The target was the intein N-terminal splicing region from Flavobacterium, possibly a single domain of the full protein. Its site was a surface of β-strands and adjoining loops, where hydrophobic side chains lay among acidic and basic ones.

Target sequence: MKTKITFLLLMIVSVTLYSFKQQTSPVLTLTNIKTNKSIKVCEKYNPDKIEALLGKAITLDKEILEKGEAPVFTFNYDGLVMEMQNDQMKLLTITNKKWKLNKFTIGVNVEDIAAVHEKHDAKFVRDRRFKVKNSKAVIFAQTDSEQKVTKLGVVF

Starting design, an 86-residue helical minibinder: MDDEEVLEEILRLIREEGYRRALLRAIADIVSVTGDPRVRRIARRLLRELLLASNDDEVEEVLREFFRRYRRYFRYISYFILRYLR

Predicted complex (target, then binder):
């Protein structure tokens, strides 16, 4: 009796802790549509791991902007530019249909993003920037005259 | 006009919505057209921080910090911005 109750309580606590962790994690996933390889862009990555995860970049630039700062790494891909510093994404931009951010691709109606994400600045009527739940990251979009996304990115 | 006067003129102009959009476009154009990698990186950092700014007070703070920290580049970038806004 005592052993069965203790085991049951441990299982309940484990399930509860697991559920809370799932609810609080921000999820922004960048996916290469052709290869189905992806990264969770809100997580930390050693820059060396980016090319293992997404493939070899066309160019990879390393620059120290100010003395004493960590280097900034810029990964250039066809239709994707990513900038990292301190093992964290700082800026990424997609410009073609090879990539998606969560379910959003180039060519979607910007209102599909607005249906899921709050605007970043409610006072800026034409703002195409959106909040990310549980994160300081900001999604930004440029659109054509038909409100179709032509550039989609995230700043951190 | 001196650097401080240029900064205050830019800050005055961005209070209007149209000039805030023009500022963001001007910075993005510097990033794409400059041949100087240092200017490109500084302009890209400025663009990133302006995109993160959620109100006019934050925009002003970003521009004042940029002026303080990157003073050597301020004349080039600010000259480009003011020509763009005209």
């Amino acid at each position: 009796m005592k052993t069965k109750i203790t085991f049951l309580l441990l299982m309940i606590v484990s399930v509860t802790l697991y559920s809370f962790k799932q609810q609080t994690s921000p999820v922004l996933t960048l996916t290469n549509i052709k290869t189905n390889k992806s990264i969770k862009v809100c997580e930390k990555y050693n820059p060396d791991k980016i090319e293992a995860l997404l493939g070899k970049a066309i160019t990879l630039d390393k620059e120290i902007l100010e003395k004493g700062e960590a280097p900034v790494f810029t990964f250039n891909y066809d239709g994707l530019v990513m900038e990292m510093q301190n093992d964290q994404m700082k800026l990424l931009t997609i410009t073609n249909k090879k990539w998606k951010l969560n379910k959003f691709t180039i060519g979607v109606n910007v209102e599909d993003i607005a249906a899921v994400h709050e605007k970043h600045d409610a006072k800026f009527v034409r703002d195409r920037r959106f909040k990310v739940k549980n994160s300081k990251a900001v999604i930004f979009a440029q659109t054509d005259s038909e409100q179709k996304v032509t550039k989609l990115g995230v700043v951190f | 006009m001196d650097d401080e006067e240029v900064l205050e003129e830019i800050l005055r102009l961005i209070r209007e919505e149209g000039y805030r959009r023009a500022l963001l476009r001007a910075i993005a154009d510097i990033v794409s057209v400059t041949g100087d990698p240092r200017v490109r990186r500084i302009a890209r950092r400025l663009l990133r921080e302006l995109l993160l700014a959620s109100n006019d007070d934050e925009v002003e703070e970003v521009l004042r910090e940029f002026f303080r920290r990157y003073r050597r580049y301020f004349r080039y970038i600010s000259y480009f911005i003011l020509r763009y806004l005209r």

All structures and changes in binding came from computation, not measurement. At each step, a script made one or more replacements in the current lead, the best binder so far, and the variant was compared with that lead.

## Step 1: P37K

Binder Pro37, in helix 3, only grazed target Glu63. P37K was predicted to enhance binding and was carried forward. The lysine also made only marginal contact with Glu63, so the contacts did not explain the gain, although a positive charge may have suited this acidic region.

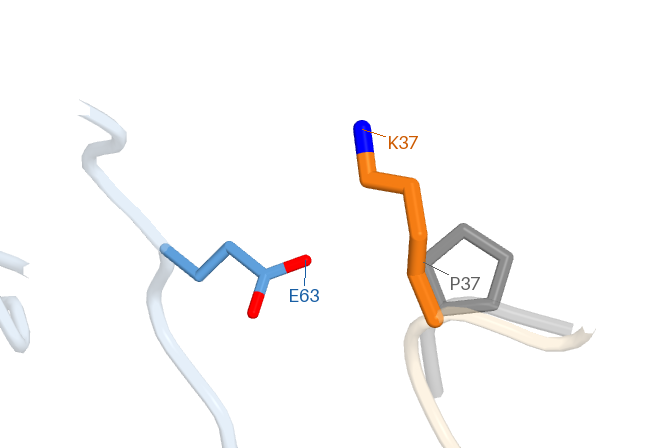
P37K beside target Glu63, with the old side chain in gray, the new one in orange and the target residue in blue. Only one of the repeated predictions is pictured each time, with dashes for its possible hydrogen bonds; some don't hold up in repeat predictions, and the text doesn't count them.

## Step 2: E17L+R45W+D56G

In helix 1, binder Glu17 lay against target Phe124 and hydrogen-bonded to the backbone of Val125 and Arg126. Binder Arg45 in helix 3 touched target Leu65 and paired with Glu69, while binder Asp56 in helix 4 paired with target Lys123. Under these replacements, predicted affinity fell sharply. No reliable complex emerged, perhaps because polar anchors had been removed on both sides of the site.

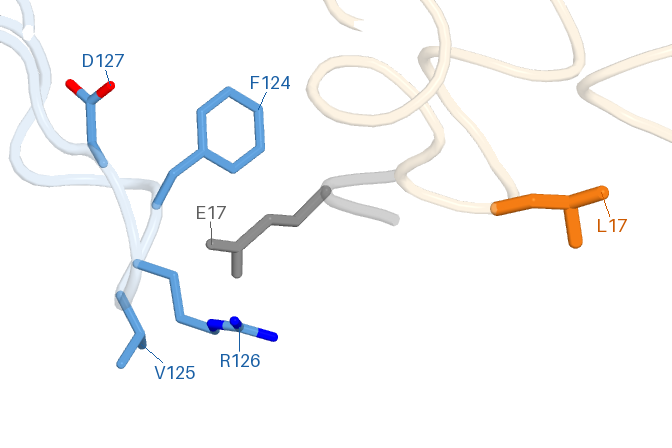
E17L, laid onto the earlier design's pose, near target Phe124, Val125, Arg126 and Asp127.

## Step 3: R15K+E17D+A53N+Y70K

Binder Glu17 was replaced along with nearby Arg15, which brushed target Lys123 and Phe124. Two binder loop residues also changed: Ala53, whose backbone bonded to target Arg129, and Tyr70, which hydrogen-bonded to target Glu66. The computed effect was strongly unfavorable for binding. The binder could not be placed with confidence; the shorter aspartate and the lost aromatic ring were both plausible causes.

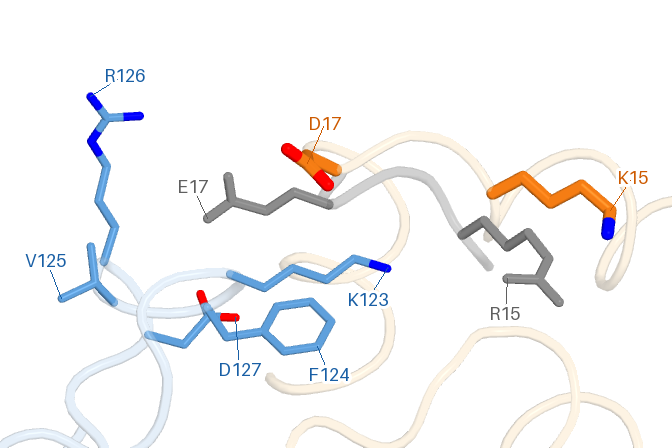
E17D and R15K beside the target loop from Lys123 to Asp127.

## Step 4: R48K+L51I

Both binder positions lay in helix 3. Arg48 rested on target Lys90 and Val155 and bonded to the Phe156 backbone, while Leu51 sat against target Arg129, Phe140 and Val155. When the pair of replacements was modeled, the complex was greatly destabilized. No dependable binding mode remained. Since charge and hydrophobicity were conserved, side-chain shape probably mattered at one or both positions.

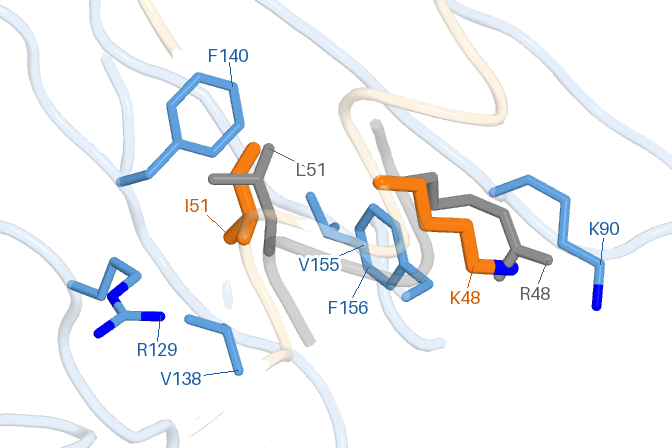
L51I and R48K among target Lys90, Arg129, Phe140, Val155 and Phe156.

## Step 5: R20W+R45N

Binder Arg20, in helix 2, touched target Phe124 near the like-charged Arg129, and binder Arg45 engaged target Leu65 and Glu69. The predicted verdict on replacing both was a loss. Tryptophan scarcely reached Phe124, and asparagine kept neither contact of Arg45. Binder Glu17 also slipped from target Phe124 and Val125, suggesting that both ends of the interface had loosened.

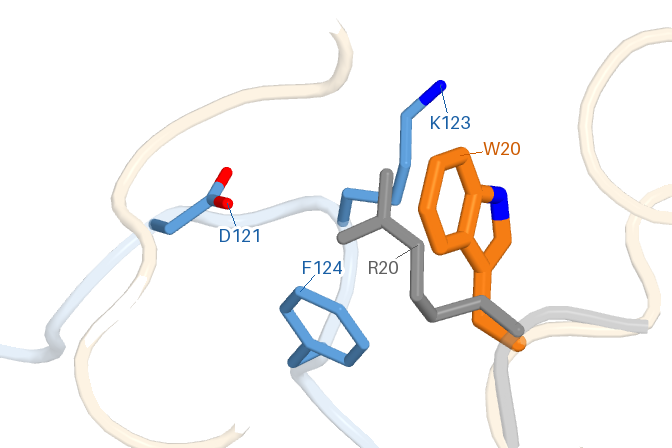
R20W near target Asp121, Lys123 and Phe124.

## Step 6: R38K+R41T

In helix 3, binder Arg38 touched target Leu65 and bonded to its backbone. Binder Arg41 covered target Glu63, Leu65 and Val72, formed salt bridges with Glu63 and Glu83, and hydrogen-bonded to Thr74. R38K+R41T was predicted to strengthen binding, and the variant became the current lead.

Both new residues kept the packing but gave up the polar bonds. Elsewhere, binder Lys37 reached target Asp61, and binder Arg45 bonded to target Gln85. The compact threonine may have let the helix settle better, though its effect was not isolated.

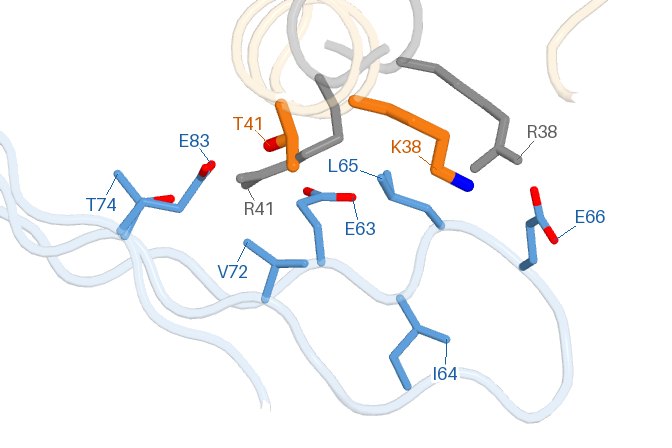
R41T and R38K with target Glu63, Leu65, Val72, Thr74 and Glu83.

## Step 7: T41I+R48K

Binder Thr41 lay on target Glu63, Leu65 and Val72, and binder Arg48 on target Lys90 and Val155. With both replaced, computed affinity moved steeply downward. Ile41 lost Leu65, and Lys48 exchanged Lys90 for target Phe156, which binder Leu52 no longer packed against. Binder Arg69 and Tyr70 also lost their packing with target Glu66. The recurrence of R48K in a large loss cast suspicion on it, without clearing isoleucine.

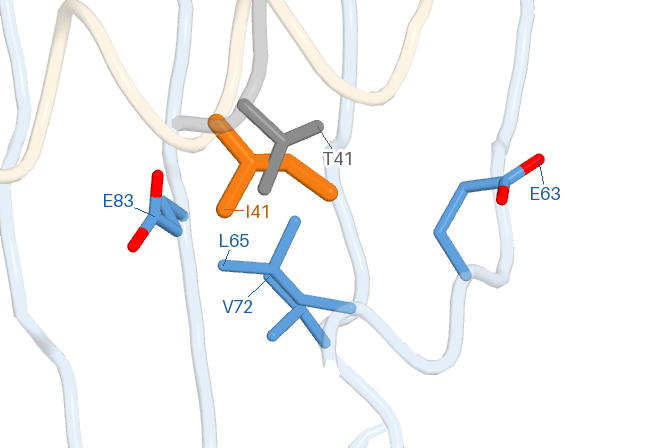
T41I among target Glu63, Leu65, Val72 and Glu83.

## Step 8: R20N+T41K+S54Q+Y70E

In the current lead, Arg20 paired with target Asp121 and touched Phe124, and Thr41 sat on the target's Leu65 patch. The binder's loop residues Ser54 and Tyr70 contacted target His120 and Glu66, respectively. The modeled effect was highly unfavorable. Asn20 and Glu70 made no lasting contact, Lys41 retained only Leu65, and Gln54 leaned on His120. Lost packing and repulsion between binder Glu70 and target Glu66 probably contributed.

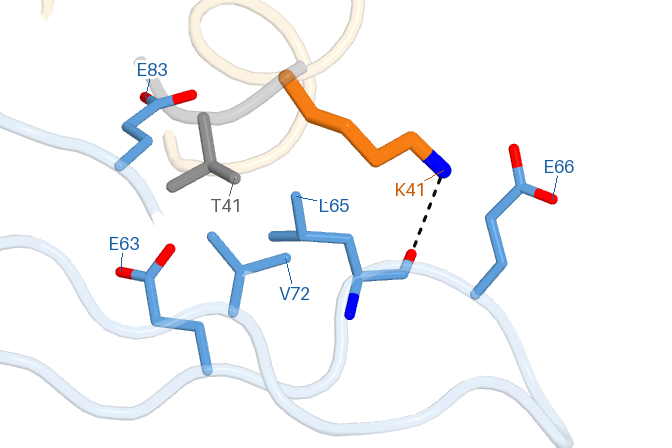
T41K with target Glu63, Leu65, Glu66, Val72 and Glu83.

## Step 9: R21Y+I42Y+R44Q

Binder Arg21 in helix 2 stood near the like-charged target Arg126; in helix 3, Ile42 touched target Leu65 and Arg44 touched target Glu83. When modeled, the replacements markedly destabilized the complex. Tyr21 only skimmed the target, Tyr42 added a bond to the Leu65 backbone, and Gln44 met target Glu83 and Leu91. Contacts lost by binder Thr41, Arg45 and Arg69 may have outweighed the additions.

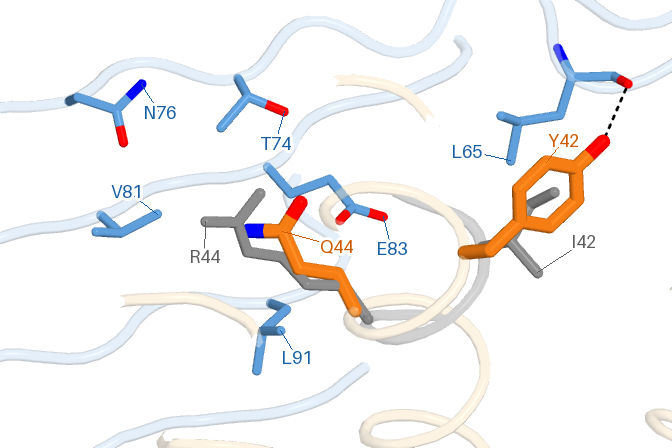
R44Q and I42Y near target Leu65, Glu83 and Leu91.

## Step 10: R20I+R21M+R44A+L52E

Binder Arg20, Arg21 and Arg44 faced target Asp121, Arg126 and Glu83, respectively. Binder Leu52, at the end of helix 3, nestled against target Val138, Val155 and Phe156. The prediction for replacing all four was a large loss, with no credible pose. Placing glutamate in a hydrophobic patch was a likely cost, though inseparable from the removal of the arginines.

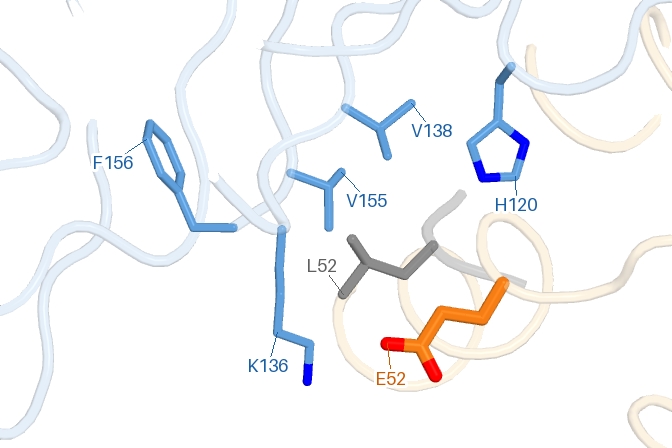
L52E among target His120, Lys136, Val138, Val155 and Phe156.

## Step 11: S54P+R69N

Binder Ser54 hydrogen-bonded to target His120, and binder Arg69 in helix 4 formed a salt bridge with target Glu66. S54P+R69N was predicted to reduce binding. Proline touched His120 without bonding to it, and asparagine had no stable partner on the target. Losing either polar interaction could have accounted for the decline.

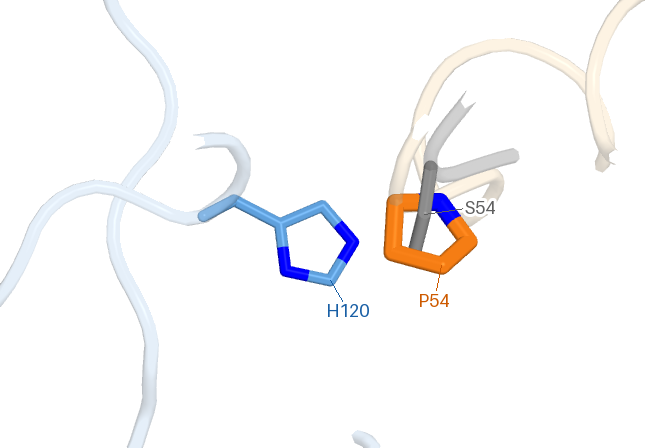
S54P beside target His120.

## Step 12: R21D+I42K+L51T+A53Y

Binder Arg21 lay near target Arg126, and binder Ile42 on target Leu65. The backbones of binder Leu51 and Ala53 bonded to target Arg129, with the leucine also covering target Phe140 and Val155. Under these replacements, expected affinity dropped substantially. No trustworthy complex was obtained, plausibly because two hydrophobic contact residues had become polar or charged.

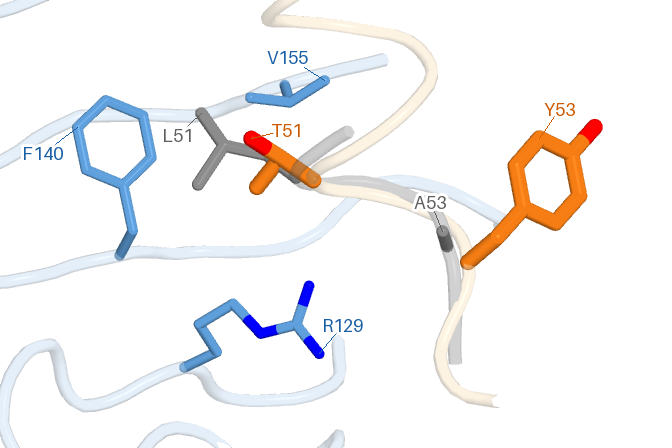
L51T and A53Y near target Arg129, Phe140 and Val155.

## Step 13: R21N+R45Q+A53K

Binder Arg21 neighbored target Arg126, Arg45 engaged target Leu65, Glu69 and Gln85, and Ala53 bonded to target Arg129. The computed effect was roughly neutral, and the current lead was retained. Gln45 kept only faint contacts, whereas Asn21 met target Phe124 and the Val125 backbone, and Lys53 preserved the backbone bond. Binder Leu24 also reached Phe124, so gains on that loop may have offset the losses.

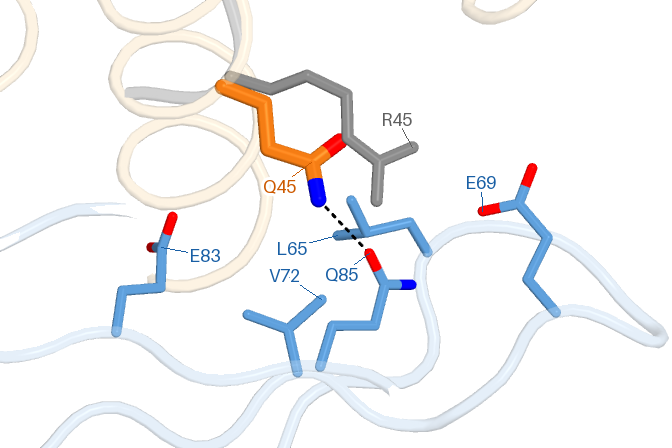
R45Q with target Leu65, Glu69, Val72, Glu83 and Gln85.

## Step 14: R44Y+R48K

Binder Arg44 rested on target Glu83 and, one helical turn along, Arg48 rested on target Lys90 and Val155. In the model, replacing them severely destabilized the complex and left its geometry uncertain. R48K had again accompanied a large loss, suggesting a need for arginine's reach or flat guanidinium group, although it was not tested alone.

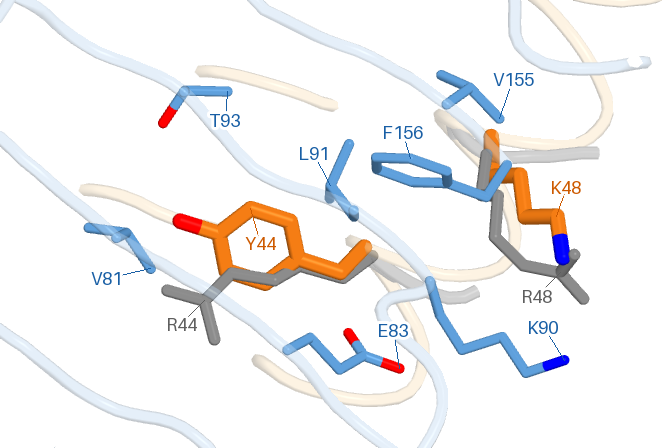
R44Y and R48K near target Glu83, Lys90, Leu91, Val155 and Phe156.

## Step 15: R20F+A53S+Y70F

Binder Arg20 contacted target Asp121 and Phe124 but lay close to the positive Arg129. Binder Ala53 bonded to that same arginine, and binder Tyr70 rested on target Glu66. The predicted verdict was a gain, and all three replacements were kept.

Phe20 packed against Phe124 and Arg129, Ser53 maintained the backbone bond, and Phe70 covered target Leu65 as well as Glu66. Relief of charge repulsion and broader nonpolar contact probably outweighed the lost salt bridge to Asp121.

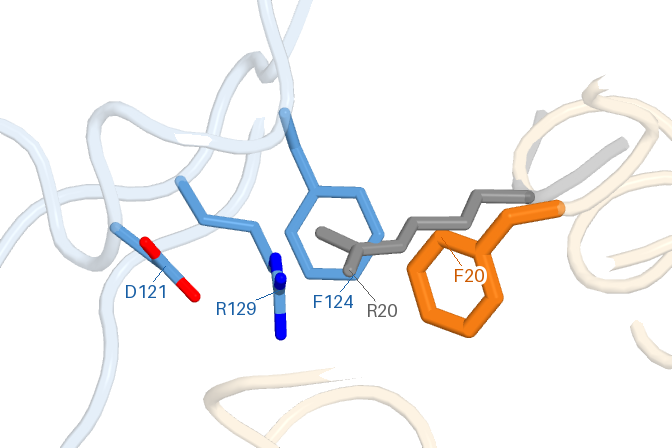
R20F among target Asp121, Phe124 and Arg129.

## Step 16: S53K+N55P+F70Y

In the binder's loops, Ser53 bonded to target Arg129, Asn55 grazed target Asp121 and Phe124, and Phe70 lay on target Leu65 and Glu66. The replacements were predicted to reduce binding greatly. Tyr70 hydrogen-bonded to Glu66, but both it and binder Arg45 lost Leu65. Lys53 kept the backbone bond, and Pro55 brushed Asp121. Because Lys53 and Tyr70 had been tolerated earlier, loop strain from proline was a possible further cause.

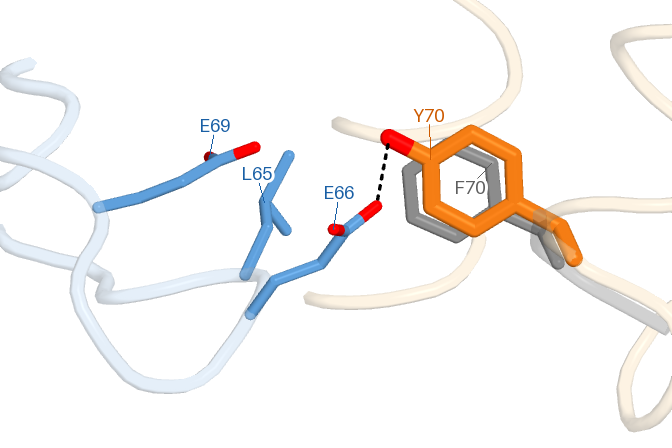
F70Y beside target Leu65, Glu66 and Glu69.

## Step 17: A28M+D29A+N55S+D56V

Binder Ala28 and Asp29, in helix 2, had no persistent target contact, while Asn55 and Asp56, at the approach to helix 4, only skimmed target Phe124. Under these replacements, predicted affinity moved upward, and the variant became the current lead.

Met28 reached target Phe140 and Gln142, and Val56 packed against Phe124, joined by binder Val59. Binder Phe20 and Arg21 gained target Val125 and Asp127, respectively, whereas Ala29 and Ser55 made little or no contact. Wider hydrophobic coverage was the likely benefit, but no single replacement could be credited.

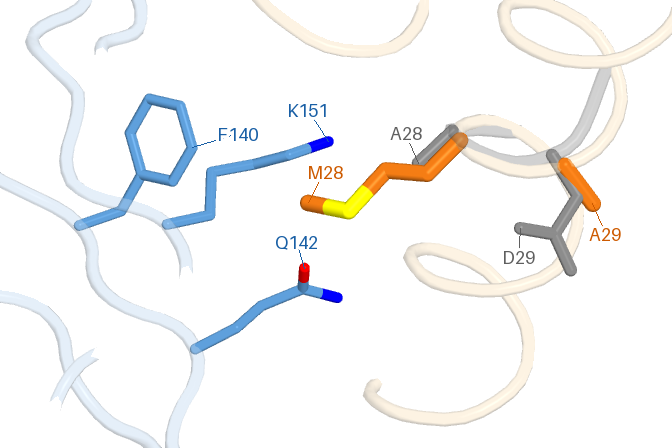
A28M and D29A near target Phe140, Gln142 and Lys151.

## The resulting interface

The best design overall came from step 17 and was predicted to bind far better than the starting design. Relative to that start, it carried R20F+A28M+D29A+P37K+R38K+R41T+A53S+N55S+D56V+Y70F.

Final sequence: MDDEEVLEEILRLIREEGYFRALLRAIMAIVSVTGDKKVRTIARRLLRELLLSSSVDEVEEVLREFFRRFRRYFRYISYFILRYLR

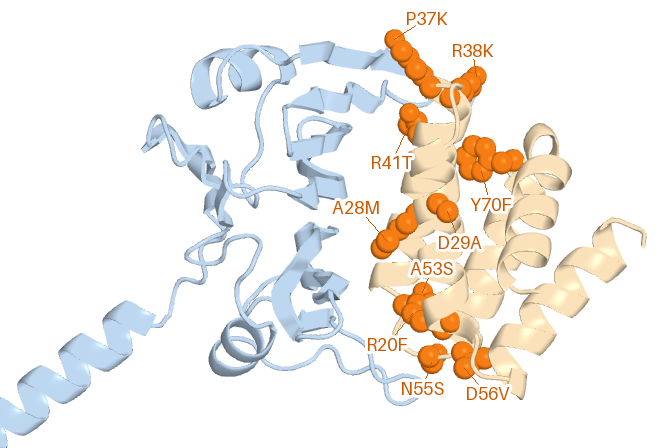
The final complex, with the target in pale blue, the binder in pale orange and side chains that differ from the start as orange spheres.

The predictions favored a hydrophobic center, with binder Leu51 and Leu52 on target Val138, Phe140, Val155 and Phe156, extended by binder Met28. Around target Phe124, they favored phenylalanine at binder position 20 and valines at 56 and 59. Target Leu65 was best covered by the binder's compact Thr41 together with Lys38, Ile42 and Phe70. Binder position 53 held target Arg129 through its backbone, which alanine, serine and lysine could all do.

Along the acidic side of the site, the favored binder residues were basic: Lys37, Arg44, Arg45 and Arg69 paired with target Asp61, Glu83, Glu69 and Glu66, respectively. Arginine was also preferred at position 48, despite the nearby target Lys90. The predictions disfavored variants with lysine at 48, polar or charged residues at 42, 51 or 52, a charge at 70, or proline at 54 or 55. These cautions remained inferences, since each of those replacements was made alongside others.